# Designing a minibinder against a putative pterin-4-alpha-carbinolamine dehydratase

Target, a putative pterin-4-alpha-carbinolamine dehydratase from Pseudomonadota: MTTDTDLASKTCLPCQGGIAPLGLDEARRMMGQLDGWSLSETGTAITRRFAFKGFAKAVETANLAAWLGNKQGHHPDIAFGWGYCAVTFTTHEAGGLTENDFICAARLDALMA

Starting binder: GPGEYEIIMKPKGDSGEWEVEAPKKIPEDPEDKEALKKFFEKLKENAKEANNEEIEFEEEENIIIDLLKKEEQ

The two are predicted to dock like this:
Amino acid sequence: MTTDTDLASKTCLPCQGGIAPLGLDEARRMMGQLDGWSLSETGTAITRRFAFKGFAKAVETANLAAWLGNKQGHHPDIAFGWGYCAVTFTTHEAGGLTENDFICAARLDALMA
Amino acid sequence: GPGEYEIIMKPKGDSGEWEVEAPKKIPEDPEDKEALKKFFEKLKENAKEANNEEIEFEEEENIIIDLLKKEEQ
């Protein structure tokens, strides 16, 4: 029985040096637990672009993503402007994706629901 | 108009500090200016909570905040 069906309930683990990134097959499997996220061409980052009809919602989303990063100890790249907020998770210490990236993405999705 | 300004933020490690690229333009709409001002105020507060320390804004962030203050005058 597979054990992880709800990423949003997990908590990010502290990053430690020497952590290997997820392989591409594992990252694609984890993508199956998300909706609306895109995997980078190199398989090293995931991004979701939230679209809005104004600036206020984009700002709120950016703030929420920043807050989530602080709470989980795992911070995204954030780009926002009028009508959008794009959030990108990657684990720099690993040189790619770790489970933390997917946990944080799932938590952000849950907060945005 | 829409999409003529963009704020780009990258984390500076796990400290809760952010490297912010200054936008080429700031919002002209007063409500949007206020939202951006509140964003930076909240960003500072969130970083303080996470680290239980006072976090300084980057030079780019301070420029944006100063521009918003000037626009209010």

All structures and binding outcomes here are computed predictions rather than measurements.

## 1. Ile7 and Ile8

When the binder receives leucine in place of Ile7 and threonine in place of Ile8, the predicted complex is tighter. In its first strand, Leu7 retains the packing against target Phe55 and Phe80 and the backbone hydrogen bond to Phe80, while Thr8 settles against target Ala79. Binder Met9 now reaches target Phe80, and binder Gly16 and Trp18 hydrogen-bond to target Asn70. This pair of swaps enters the baseline, the design on which the next step builds.

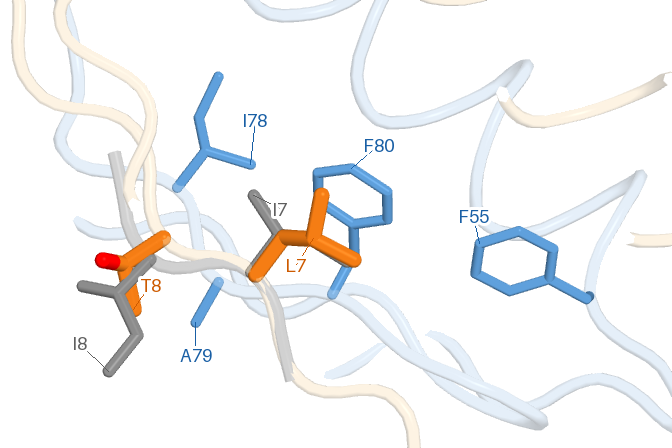
Leu7 and Thr8 near target Phe55, Ile78, Ala79 and Phe80, with old side chains gray, new ones orange and target residues blue. Only one of the repeated predictions is pictured each time, with dashes for its possible hydrogen bonds; a bond that most other predictions lack is treated as absent in the text.

## 2. Lys10 and Trp18

Leucine in place of Lys10 and methionine in place of Trp18 bring a large loss in predicted affinity. The salt bridge to target Asp77 disappears. In the second strand, tryptophan spans target Ala66, His75, Pro76 and Ile78 and hydrogen-bonds to Asn70; methionine reaches only His75, probably too slender to replace the ring. The baseline stands.

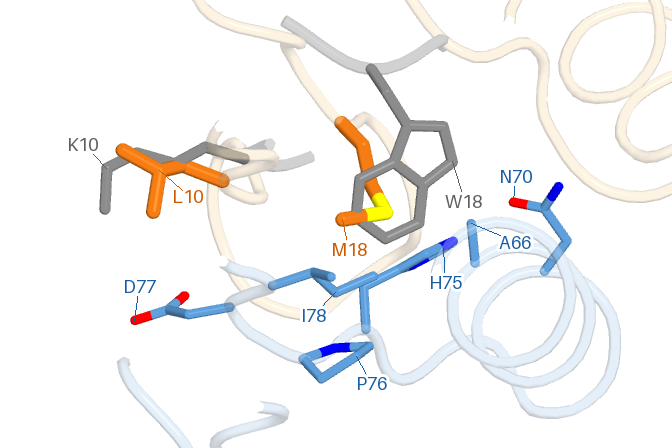
Met18 and Leu10 with target Ala66, Asn70 and His75 through Ile78.

## 3. Leu7, Thr8 and Glu54

Carrying isoleucine in place of both Leu7 and Thr8, and lysine in place of Glu54, the binder forms a weaker modelled interaction than the baseline. Reverting the strand undoes the contacts gained in step 1. Loop position 54 has no lasting target contact with either residue, so the reversion is the likelier cause. Nothing is kept.

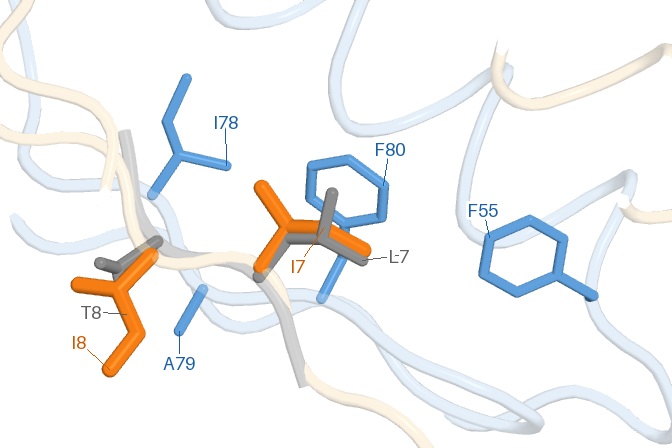
Restored Ile7 and Ile8 near target Phe55, Ile78, Ala79 and Phe80.

## 4. Pro2 and Leu7

With glutamate in place of Pro2 and methionine in place of Leu7, the predicted interaction is essentially preserved. Glu2, in the opening loop, still rests on target Trp82. Met7 loses target Phe55 but keeps its packing and backbone bond with Phe80, which may suffice. Binder Trp18 also loses its bond to target Asn70. The baseline is unchanged.

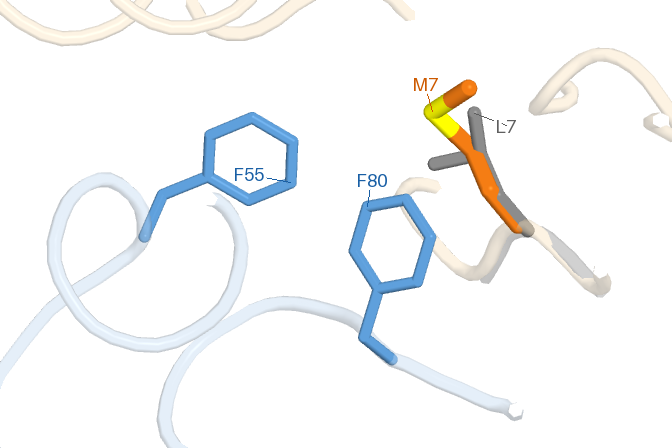
Methionine in place of Leu7, with target Phe55 and Phe80.

## 5. Pro2 and Lys10

The variant with aspartate in place of Pro2 and asparagine in place of Lys10 is predicted to bind much like the baseline, which remains. A hydrogen bond replaces the salt bridge to target Asp77, suggesting that a neutral polar partner can serve there. Binder positions 2 and 5 leave target Trp82, while target Phe55 exchanges binder Tyr5 and Leu7 for Pro27.

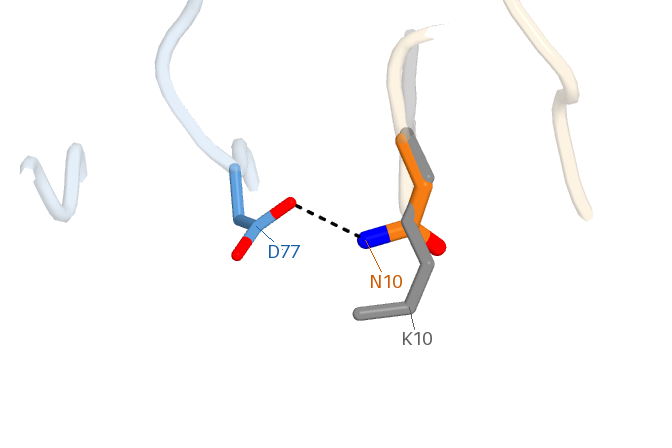
Asparagine in place of Lys10, beside target Asp77.

## 6. Asp32 and Ala35

If you put isoleucine in place of Asp32 and arginine in place of Ala35, predicted binding goes down. Both original residues, in the first helix, lie against target Phe55, and alanine also meets target Ala56. Neither replacement holds a contact; arginine may be too long for the space. Binder Pro2 and Tyr5 also lose their packing. The swaps are dropped.

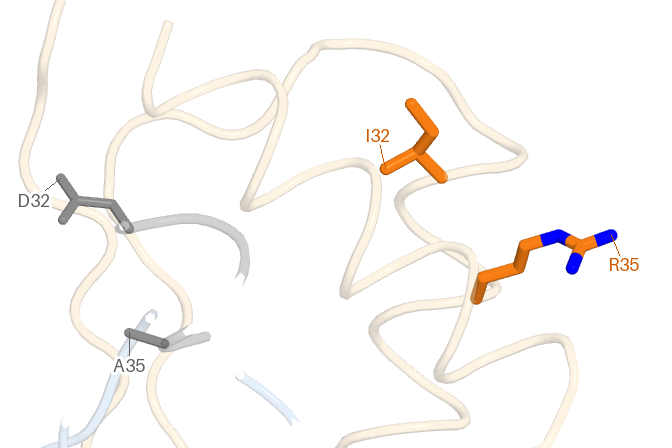
Ile32 and Arg35, with the old binder superimposed on the new pose.

## 7. Gly3 and Ile65

When lysine is introduced in place of Gly3 and valine in place of Ile65, the modelled complex is tighter. Neither new residue, in the opening loop or second helix, steadily engages the target. Binder Glu6 gains target Ala79 and binder Pro27 gains target Phe55, while binder Pro2 and Tyr5 lose their packing. These contacts do not clearly explain the gain. Both swaps join the baseline.

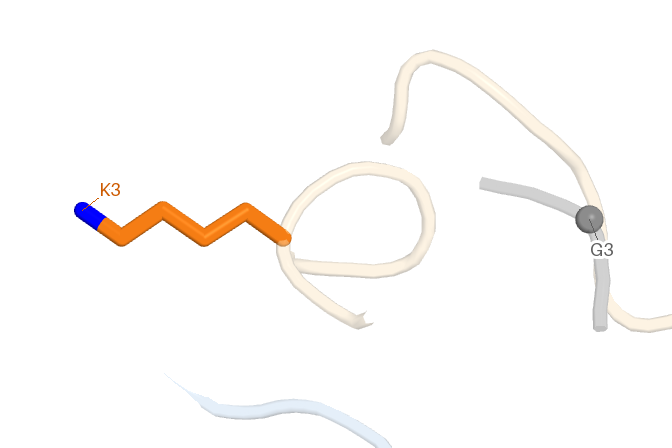
Lysine in place of Gly3, with the old binder superimposed on the new pose.

## 8. Glu6, Lys10 and Trp18

Lysine in place of Glu6, asparagine in place of Lys10 and phenylalanine in place of Trp18 give a steep loss in computed affinity. Loop residue 6 loses its hydrogen bond to target Tyr84, Asn10 turns to target His75, and Phe18 keeps none of tryptophan's contacts. The binder shifts, breaking the backbone bonds from its Leu7 and Met9. The variant is discarded.

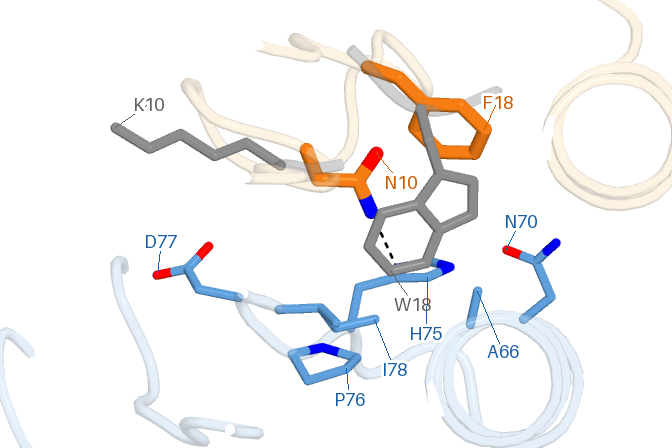
Phe18 and Asn10 with target Ala66, Asn70 and His75 through Ile78.

## 9. Asn46 and Ala50

Carrying phenylalanine in place of Asn46 and glutamate in place of Ala50, the binder has a weaker predicted interaction than the baseline. These first-helix positions keep target Trp67 and Asn70, and even add packing against target Asn63 and a salt bridge to Lys71. The contacts therefore leave the decline largely unexplained, although binder Glu6 loses target Ala79. Neither swap is retained.

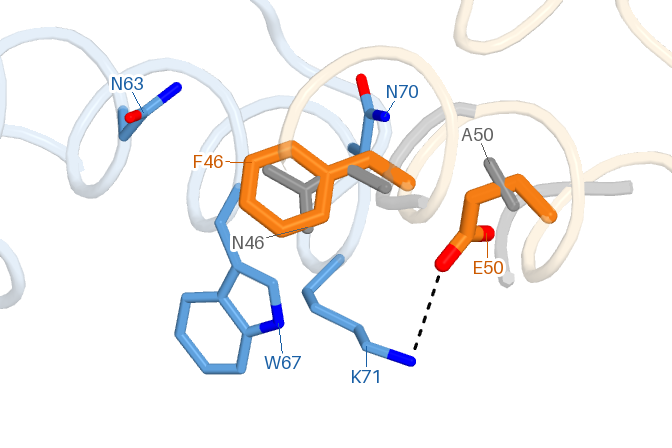
Phe46 and Glu50 near target Asn63, Trp67, Asn70 and Lys71.

## 10. Met9 and Ala50

With tyrosine in place of Met9 and glutamate in place of Ala50, the modelled interaction is greatly weakened. Methionine lies against target Ile78 and Phe80 and pairs its backbone with Ile78. Tyrosine instead meets target His75 in a shifted complex, suggesting that its rigid ring cannot fit methionine's site. Position 50 still touches target Asn70. The baseline holds.

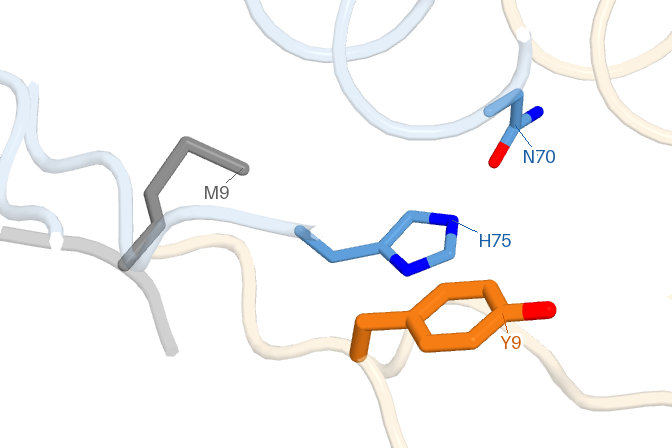
Tyr9 with target Asn70 and His75, the old binder overlaid on the new pose.

## 11. Leu7, Asp29 and Asn46

The variant with phenylalanine in place of Leu7, asparagine in place of Asp29 and threonine in place of Asn46 is predicted to be an improved binder. Phe7 reaches target Phe55 as well as Phe80, plausibly forming an aromatic cluster. Thr46 keeps target Trp67 and adds packing and a backbone hydrogen bond with Asn70. Loop residue 29 stays unengaged. No swap can be credited alone, and all three enter the baseline.

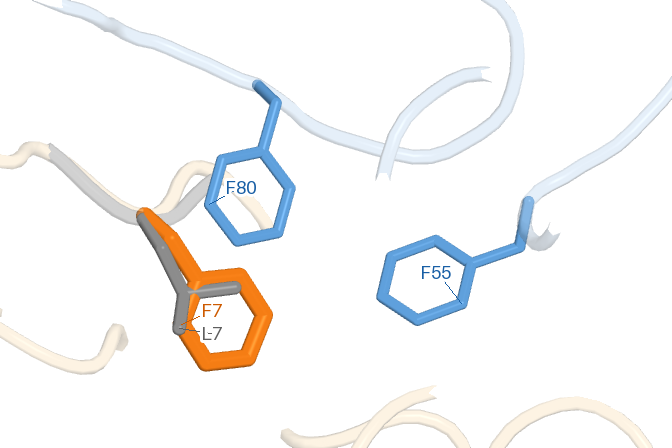
Phenylalanine in place of Leu7, with target Phe55 and Phe80.

## 12. Met9 and Thr46

If you put tyrosine in place of Met9 and phenylalanine in place of Thr46, predicted binding falls sharply. The swaps bring rings to positions that face target Ile78 and Phe80, and Trp67 and Asn70, respectively. Crowding is plausible, but the complex is too uncertain to assign new contacts. Both are rejected.

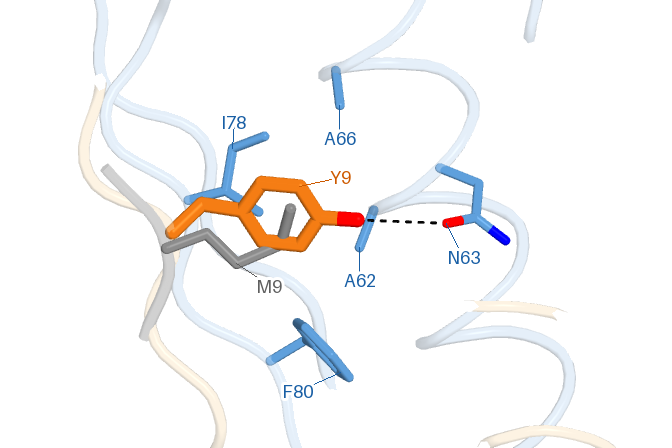
Tyr9 with target Ala62, Asn63, Ala66, Ile78 and Phe80.

## 13. Met9 and Ala50

When tyrosine in place of Met9 and glutamate in place of Ala50 are tried on this newer baseline, the predicted complex is far weaker. No reliable binding geometry emerges. The swaps from step 11 evidently do not rescue this pair, which is again dropped.

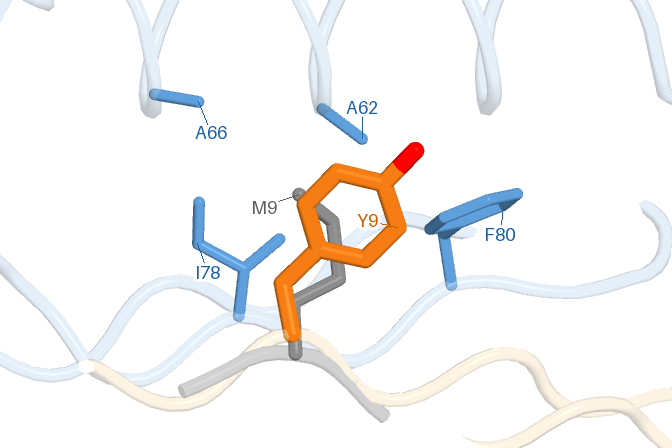
Tyr9 with target Ala62, Ala66, Ile78 and Phe80.

## 14. Asp32, Phe39 and Ala50

Isoleucine in place of Asp32, histidine in place of Phe39 and tyrosine in place of Ala50 produce a large loss in expected affinity. Phe39 covers target Val59, Asn63 and Phe80; the more polar histidine sits by target Ala56, Val59 and Glu60. Ile32 adds target Trp82, but Tyr50 and binder Thr46 lose their packing against target Asn70, suggesting a less well seated helix. The baseline stays.

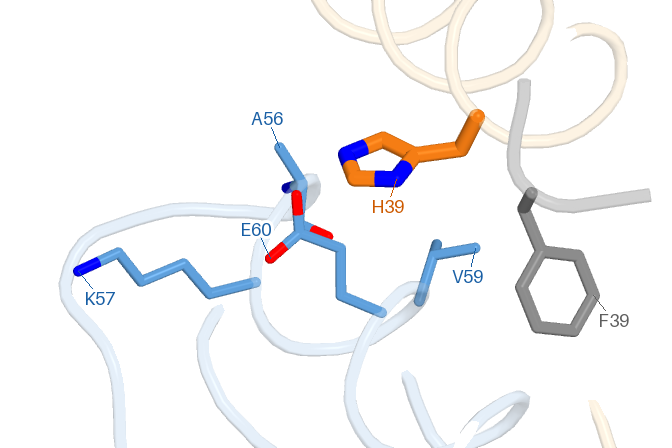
His39 with target Ala56, Lys57, Val59 and Glu60, the old binder overlaid on the new pose.

## 15. Met9, Ala50 and Glu72

Carrying tyrosine in place of Met9, glutamate in place of Ala50 and aspartate in place of Glu72, the binder has a far weaker computed interaction and cannot be placed reliably. Glu72, in the second helix, has no stable contact to lose. Suspicion again falls on Tyr9, though it is never tested alone. The swaps are set aside.

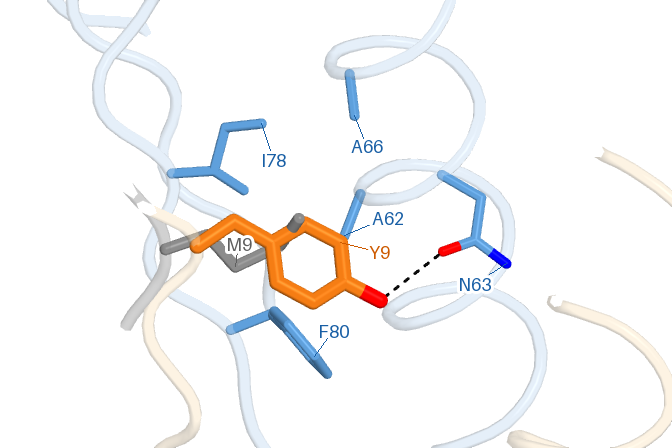
Tyrosine in place of Met9, with target Ala62, Asn63, Ala66, Ile78 and Phe80.

## 16. Phe7, Leu36 and Phe39

With methionine in place of Phe7, tryptophan in place of Leu36 and tyrosine in place of Phe39, the predicted interaction is severely weakened. The original three together pack around target Phe55 and Phe80. Enlarging both helix residues may overfill that region, but there is no dependable structure to confirm this. The baseline is retained.

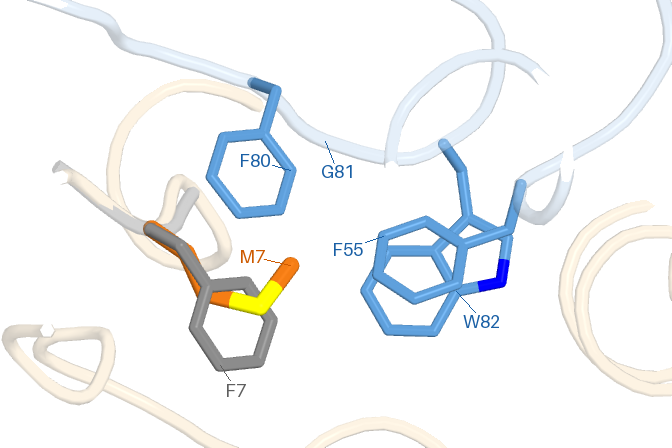
Methionine in place of Phe7, with target Phe55, Phe80, Gly81 and Trp82.

## What this target wants from a binder

The best design combines steps 1, 7 and 11 and is predicted to bind far better than the start: GPKEYEFTMKPKGDSGEWEVEAPKKIPENPEDKEALKKFFEKLKETAKEANNEEIEFEEEENIIVDLLKKEEQ

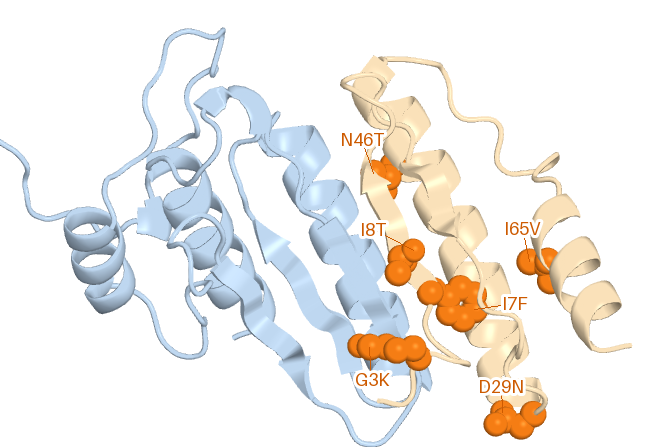
The final complex, target pale blue and binder pale orange, with side chains that differ from the start as orange spheres.

The predictions favor a binder strand paired through positions 7 and 9 with the backbone of target Phe80 and Ile78. Position 7 suits a hydrophobic residue, phenylalanine in the best design, and position 9 a flexible methionine. Alongside, binder Glu6 bonds to target Tyr84, a positive or neutral polar residue at 10 meets target Asp77, and binder Trp18 supplies a broad ring and a bond to target Asn70.

Along the binder's first helix, they favor Asp32, a small Ala35 and Leu36 around target Phe55, phenylalanine at 39 against target Val59 and Phe80, and compact Thr46 and Ala50 beside target Asn70.

They disfavor tyrosine at 9, smaller replacements for Trp18, and bulkier or more polar residues at the helix's contact positions 35, 36, 39 and 50. Because the swaps come in groups, each single-position preference remains an inference.